Nanobody design against the plasmid stabilization protein from Pseudomonadota

Target sequence: MNYRIRFHPLVARDLDAIARWILDYAGPDAAARKLGEIEAAIATLKAMPHKGSLRDEIAPGLRAIPAGRKAVIAFVVDDDQREVLIYAVTYGGADWAMRSSARSR

Starting nanobody sequence: EVQLVESGGGLVQPGRSLTLSCAASGFTLSILGSGWYRQAPGKQRELVAAIRLGETDYADSVKGRFTISRDNAKNSIYLQMNSLRPEDTALYYCARQGQALDDEFDVWGQGTQVTVSS

In silico complex, binder last:
Amino acid sequence: MNYRIRFHPLVARDLDAIARWILDYAGPDAAARKLGEIEAAIATLKAMPHKGSLRDEIAPGLRAIPAGRKAVIAFVVDDDQREVLIYAVTYGGADWAMRSSARSR
Amino acid sequence: EVQLVESGGGLVQPGRSLTLSCAASGFTLSILGSGWYRQAPGKQRELVAAIRLGETDYADSVKGRFTISRDNAKNSIYLQMNSLRPEDTALYYCARQGQALDDEFDVWGQGTQVTVSS
């Protein structure tokens, strides 16, 4: 029943940037906590892949969910393969719609 | 700088235990897949254990004996190796997985030697 989670290759850079920003601003415990919130939100998509609002106007099938306060996870669901592809993770108002649109092509 | 640094290897007798550590710097391990690989002389590198989004996967040869864990605050993963056998002798590498288990690995450490011998 669970869906497999996959990451667009550039999500690693998204996460590195988020971790560096929070580490510099608020220290390692705060960075670890926010990354944990992001991980937990992504993990919910294994069992509940169709969460969030559908934003087809940005990219076909695109959905987004929050991860705590300042983070957004953008993803698409492939029901035939039972997979969720994470397109982008953003923090602090960065434009997840722009990143998702660019990465869907 | 982007690095993975393994430590904790050594020479041990069969039946004993070791804990390997892998510390990441310059990037985060926390939610991208990461894991332990090993390569014995004359053999291909093989996956030993992986952790991703709270799920673990183990090679059949180590199930029940090895445990992978992650400490997000220390940006580190660990491999607890119990009941070691001579066939566990290998160079053990830490690596970051980018996507699903069969996807490319984009960061590797230099390895730490584990030798299990009488």

Binding was never measured; every structure and outcome here is a computed prediction.

1. The first variant combined T28L in CDR1 with Q99F in CDR3 (sequential numbering). Binder T28 touched target L15 and made a backbone hydrogen bond to target D16, while Q99 lay against target F7 and P9. Predicted affinity decreased relative to the starting design, which remained the incumbent. No reliable pose emerged to show why.

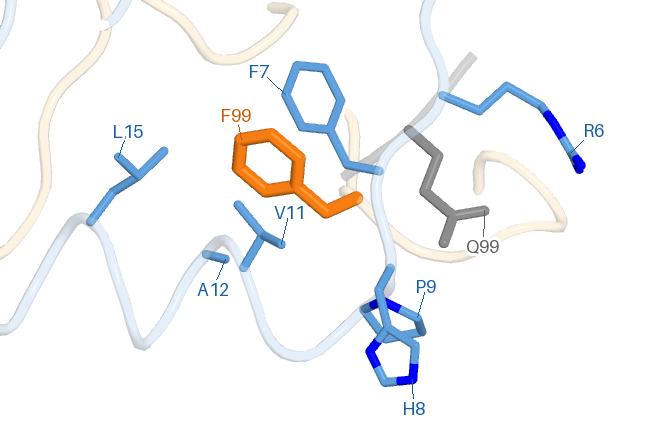
Q99F near target F7 and P9, with the old side chain in gray, the new in orange and target residues in blue. Here and below, any dashes link polar atoms that lie close in one sampled model; the text follows the consensus of the predictions, so the two can differ.

2. S30H and I31Y altered neighboring CDR1 residues, the first touching target L35 and the second target L15, I38 and E39. The predicted effect was negative. The nanobody could not be placed confidently, so crowding by the larger rings was only a guess.

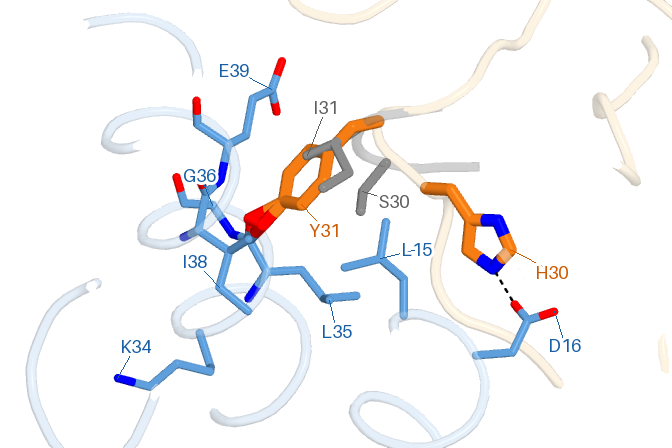
S30H and I31Y beside target L15, L35, I38 and E39.

3. L32Y and Q99Y replaced two binder residues that rested on target F7, with Q99 also reaching target P9. Predicted affinity decreased sharply. The binding geometry was uncertain, though two tyrosines may have been too bulky around target F7.

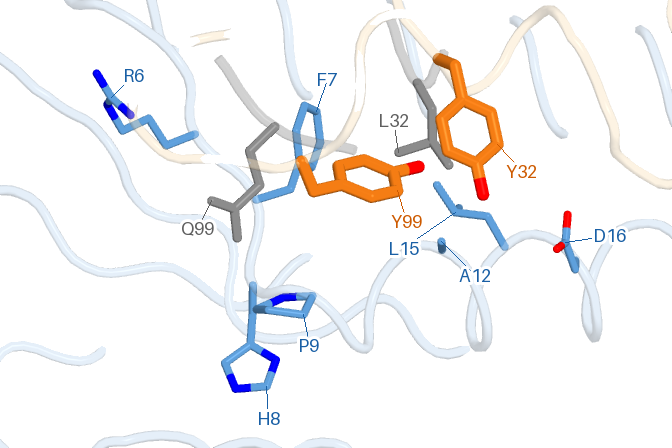
L32Y and Q99Y around target F7, P9 and A12.

4. I31F enlarged the side chain facing target L15, I38 and E39, and E55M replaced the CDR2 glutamate salt-bridged to target K46. The pair was predicted to destabilize the complex greatly. No dependable pose resulted, but methionine lacks the charge for that bridge, a plausible cost.

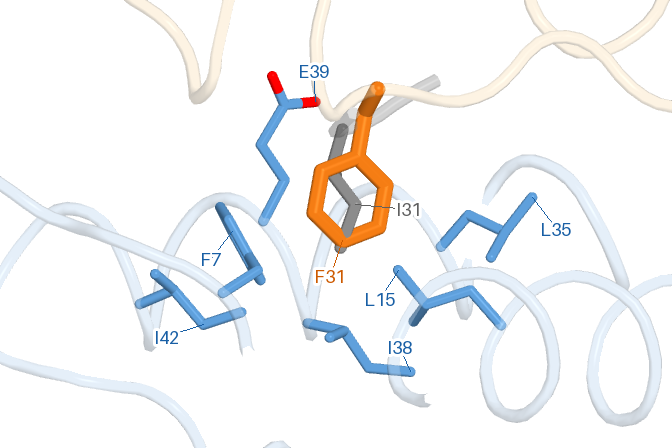
I31F among target F7, L15, I38 and E39.

5. S30L changed the serine touching target L35, and R52E reversed the charge of a CDR2 arginine hydrogen-bonded to the backbone of target I5. Predicted affinity increased greatly, making this variant the incumbent. Binder L30 lay against target L35, plausibly a better hydrophobic match, while E52 only grazed target I5, F7 and K46. Binder F27 and N72 gained contacts with target D16 and A32, respectively, and the I31 backbone formed a hydrogen bond to target E39. Neither mutation could be credited alone.

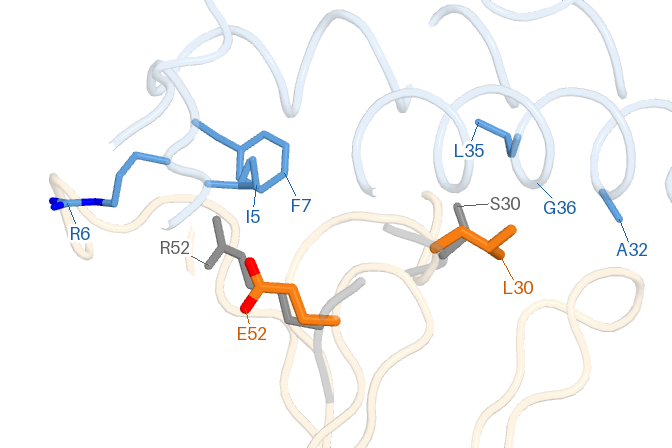
S30L and R52E with target I5, F7 and L35.

6. L53I reshaped a CDR2 leucine nestled against target I5, F7, I42 and K46, and L101Y replaced a CDR3 leucine that brushed target R6, F7 and L85. The predicted effect was strongly negative. With no trustworthy pose, a poor fit for isoleucine's branch near the backbone remained conjecture.

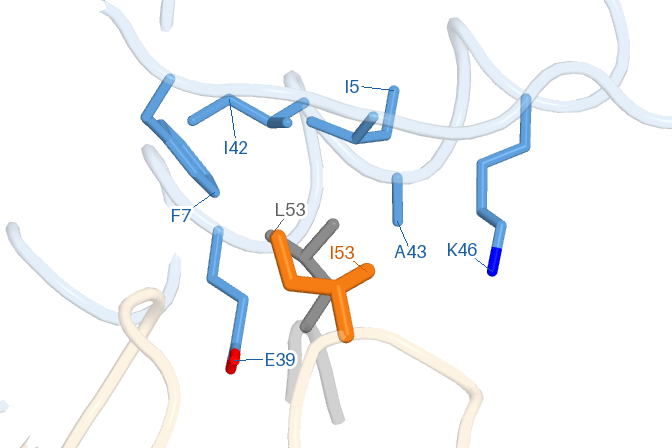
L53I beside target I5, F7, I42 and K46.

7. Next came L32S and F105Y. Binder L32 contacted target F7, A12 and L15, and F105 in CDR3 touched target P9. A large decrease in predicted affinity followed. The pose was unresolved, but a small, polar serine would probably cover leucine's hydrophobic patch poorly.

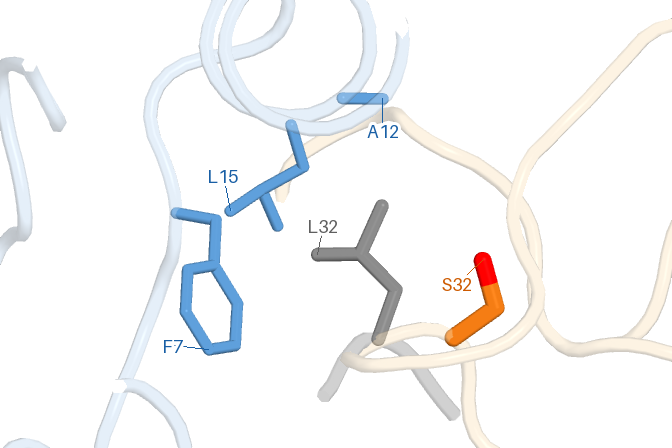
L32S facing target F7, A12 and L15.

8. G26A added a methyl group to a CDR1 glycine whose backbone hydrogen-bonded to target R20, and E52D shortened the glutamate grazing target I5, F7 and K46. Together they were predicted to destabilize the complex severely. Binder A26 only skimmed target D16, and D52 target K46. Binder F27 shifted from target D16 to A19 and L35, and Q99 gained a backbone hydrogen bond with target F7, but T28 lost its bond to target D16 and L30 left target L35. This suggested that CDR1 had rearranged, perhaps because it needed glycine's flexibility.

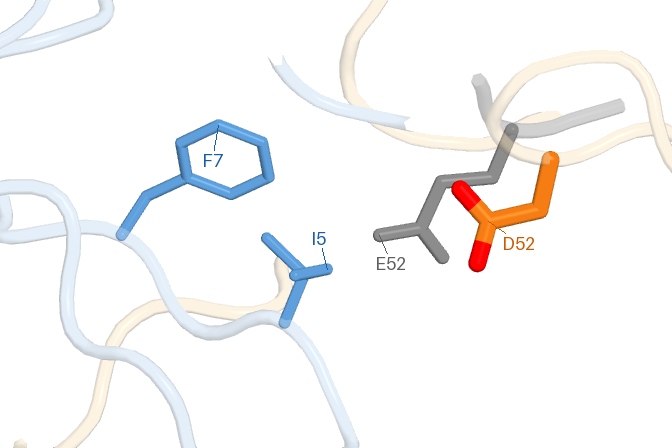
E52D near target I5 and F7.

9. D57T in CDR2 and Q97L in CDR3 changed residues without persistent target contacts. The predicted effect was positive, and both mutations joined the incumbent. Neither new residue engaged the target steadily. However, binder Q99 now lay against target F7 and hydrogen-bonded to its backbone, and F105 reached target L10, while N72 left target A32. The benefit may have come indirectly, through loop positioning.

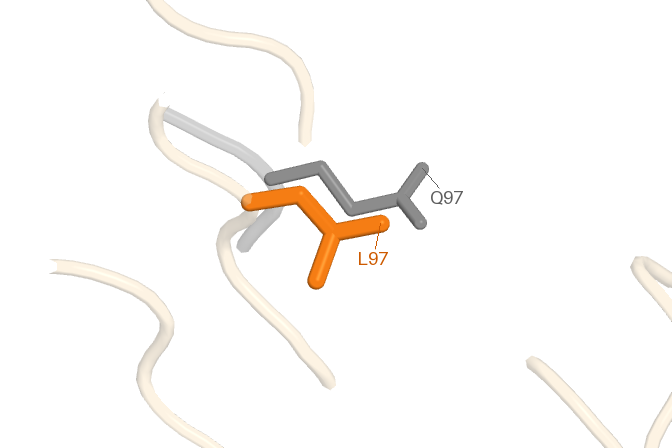
Q97L, with no target residue close enough to be drawn.

10. R96P and D102S replaced two CDR3 residues: an arginine salt-bridged to target D16 and an aspartate resting on target P9. Predicted affinity decreased steeply. Neither replacement held a target contact, and binder I31 and Q99 lost their hydrogen bonds, although G54 gained one to target E39 and E104 paired with target R13. Losing the original bridge and constraining the backbone with proline were both plausible causes.

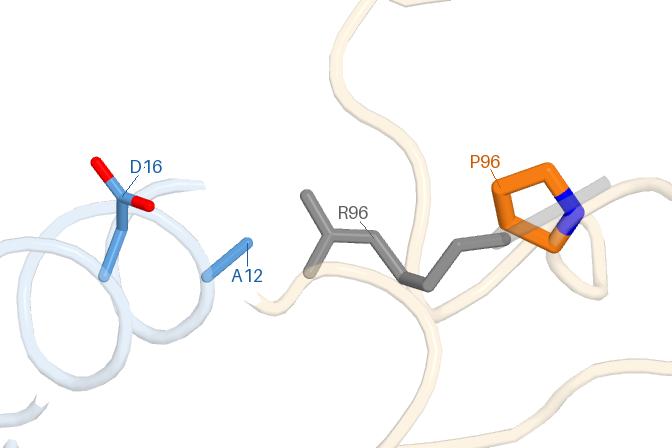
R96P near target A12 and D16.

11. G26Y and T28F placed aromatic rings in CDR1, where the G26 backbone bonded to target R20 and T28 touched target L15, A19 and L35. The variant was predicted to destabilize the complex greatly. Binder Y26 touched and hydrogen-bonded to target R20, but F28 had no lasting contact, L30 left target L35, and I31 lost its bond to target E39. Phenylalanine may have been too large for threonine's site.

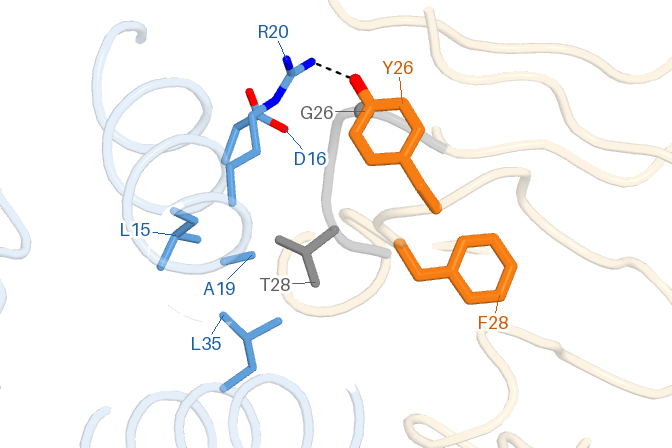
G26Y and T28F alongside target L15, A19, R20 and L35.

12. L30Y and D102Y introduced tyrosines where the binder met target L35 and P9, respectively. Their predicted effect was negative. Binder Y30 still touched target L35, but Y102 made no steady contact and T28 lost target A19. The added bulk apparently found no additional surface to cover.

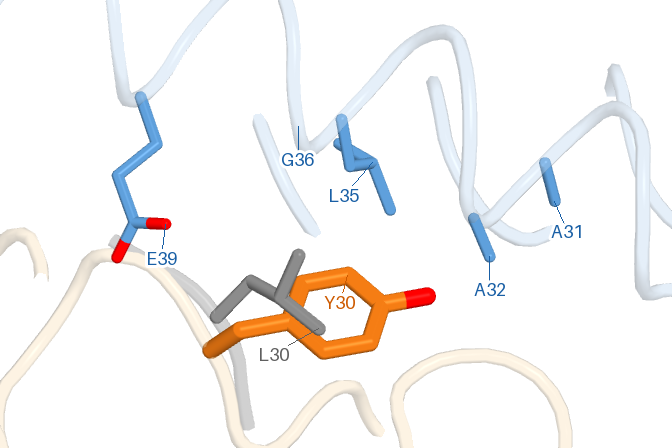
L30Y beside target A32, L35 and G36.

13. L101G and E104R changed CDR3 residues that had no consistent target contact. The pair was predicted to stabilize the complex and entered the incumbent. Binder G101 also lacked a steady contact and R104 merely brushed target P9, so the contacts did not explain the gain.

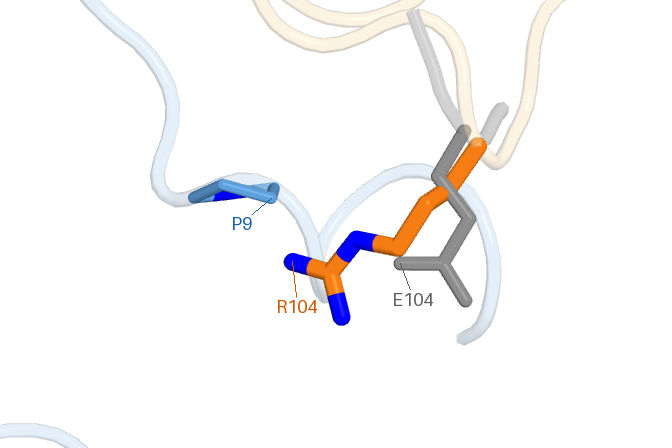
E104R near target P9.

14. L32K was paired with F105Y. Binder L32 sat against target F7, A12 and L15, while F105 covered target P9, L10, A12 and R13. Predicted affinity decreased sharply. Binder K32 kept the same neighbors, whereas Y105 retained only target P9 and R13. Burying a charge among hydrophobic residues was probably costly, and tyrosine's hydroxyl may have displaced the ring.

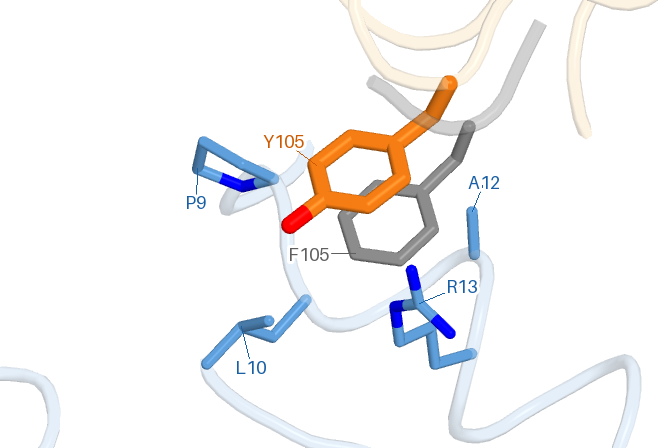
F105Y against target P9, L10, A12 and R13.

15. I31M and F105Q followed. Binder I31 contacted target F7, L15, L35, I38 and E39, with a backbone hydrogen bond to the last, and F105 covered target P9, L10, A12 and R13. The predicted effect was strongly negative. Binder M31 lost target F7 and the hydrogen bond, while Q105 only grazed target P9 and A12. Flexible side chains seemed poor substitutes for a compact branch and a flat ring.

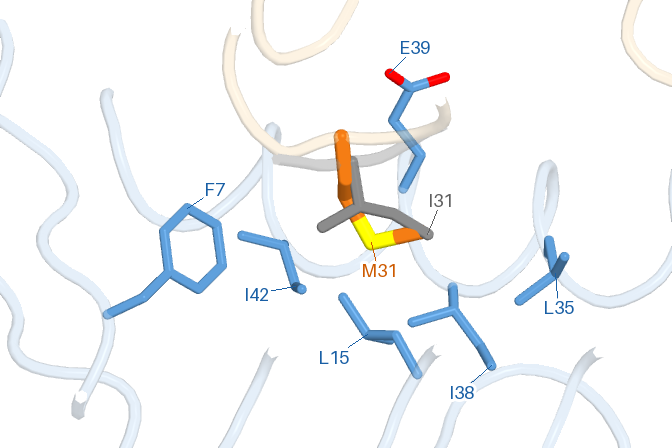
I31M among target F7, L15, L35, I38 and E39.

16. I31T and L32M changed adjacent binder residues that shared target F7 and L15, with I31 also reaching target L35, I38 and E39, and L32 target A12. Predicted affinity decreased. Binder M32 preserved leucine's contacts, and T31 kept the backbone hydrogen bond but packed against only target F7 and L15. Reduced hydrophobic coverage by threonine was the likelier cause.

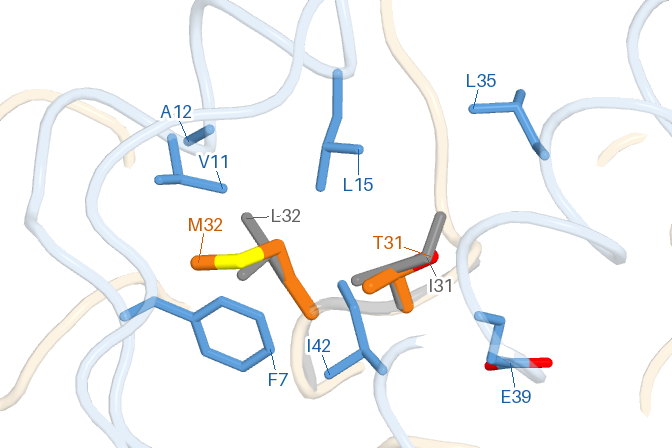
I31T and L32M with target F7, A12, L15 and E39.

17. L30M replaced the leucine touching target L35, and R104E reverted the arginine brushing target P9. Predicted affinity was essentially unchanged, and the incumbent stayed. Binder M30 still met target L35, while E104 had no steady contact. This hinted that L101G mattered more than E104R in variant 13, although offsetting effects here remained possible.

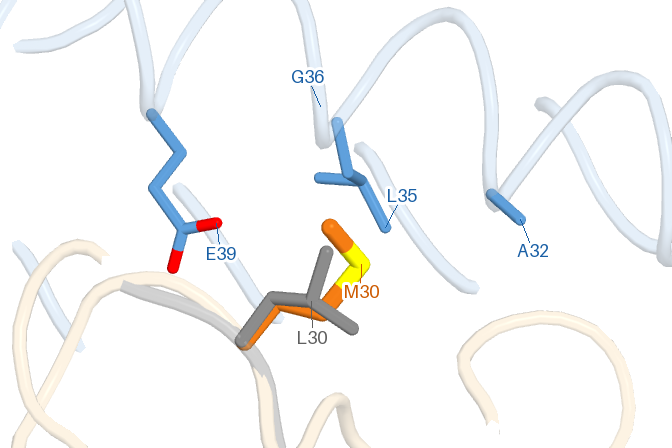
L30M beside target A32, L35 and G36.

Variant 13 was the best design, carrying S30L, R52E, D57T, Q97L, L101G and E104R. Its interface was modelled confidently, and its predicted affinity was far above that of the starting nanobody.

Final sequence: EVQLVESGGGLVQPGRSLTLSCAASGFTLLILGSGWYRQAPGKQRELVAAIELGETTYADSVKGRFTISRDNAKNSIYLQMNSLRPEDTALYYCARLGQAGDDRFDVWGQGTQVTVSS

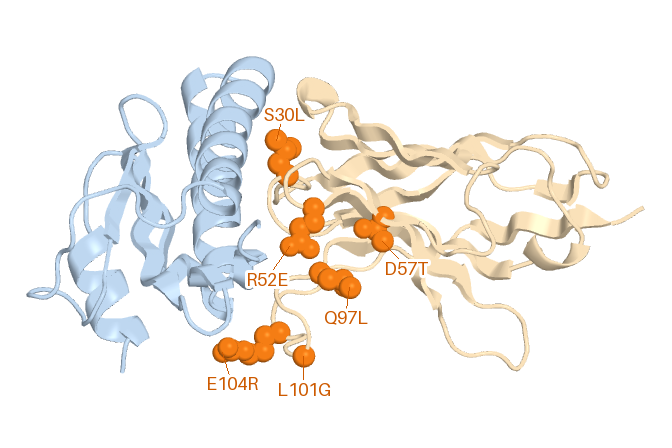
The final complex, with the target in pale blue, the binder in pale orange and side chains that differ from the start as orange spheres.

The predictions favored a hydrophobic center of branched aliphatic residues: binder I31 and L32 over target F7 and L15, L53 by target I5 and I42, and leucine (or possibly unbranched methionine) at binder position 30 against target L35. They also favored small residues at binder positions 26 and 28, and phenylalanine at 105 over target P9, L10, A12 and R13. Around this center, binder E55, R70 and R96 formed salt bridges with target K46, E39 and D16, respectively, and Q99 hydrogen-bonded to the backbone of target F7. Loop positions with little direct contact also offered predicted gains.

Because mutations came in pairs, single-position preferences remained inferences. Within that limit, the predictions favored keeping the salt bridges and avoiding aromatic replacements at binder positions 26, 28, 30 to 32 and 99, as well as polar or charged side chains at 31, 32 and 105.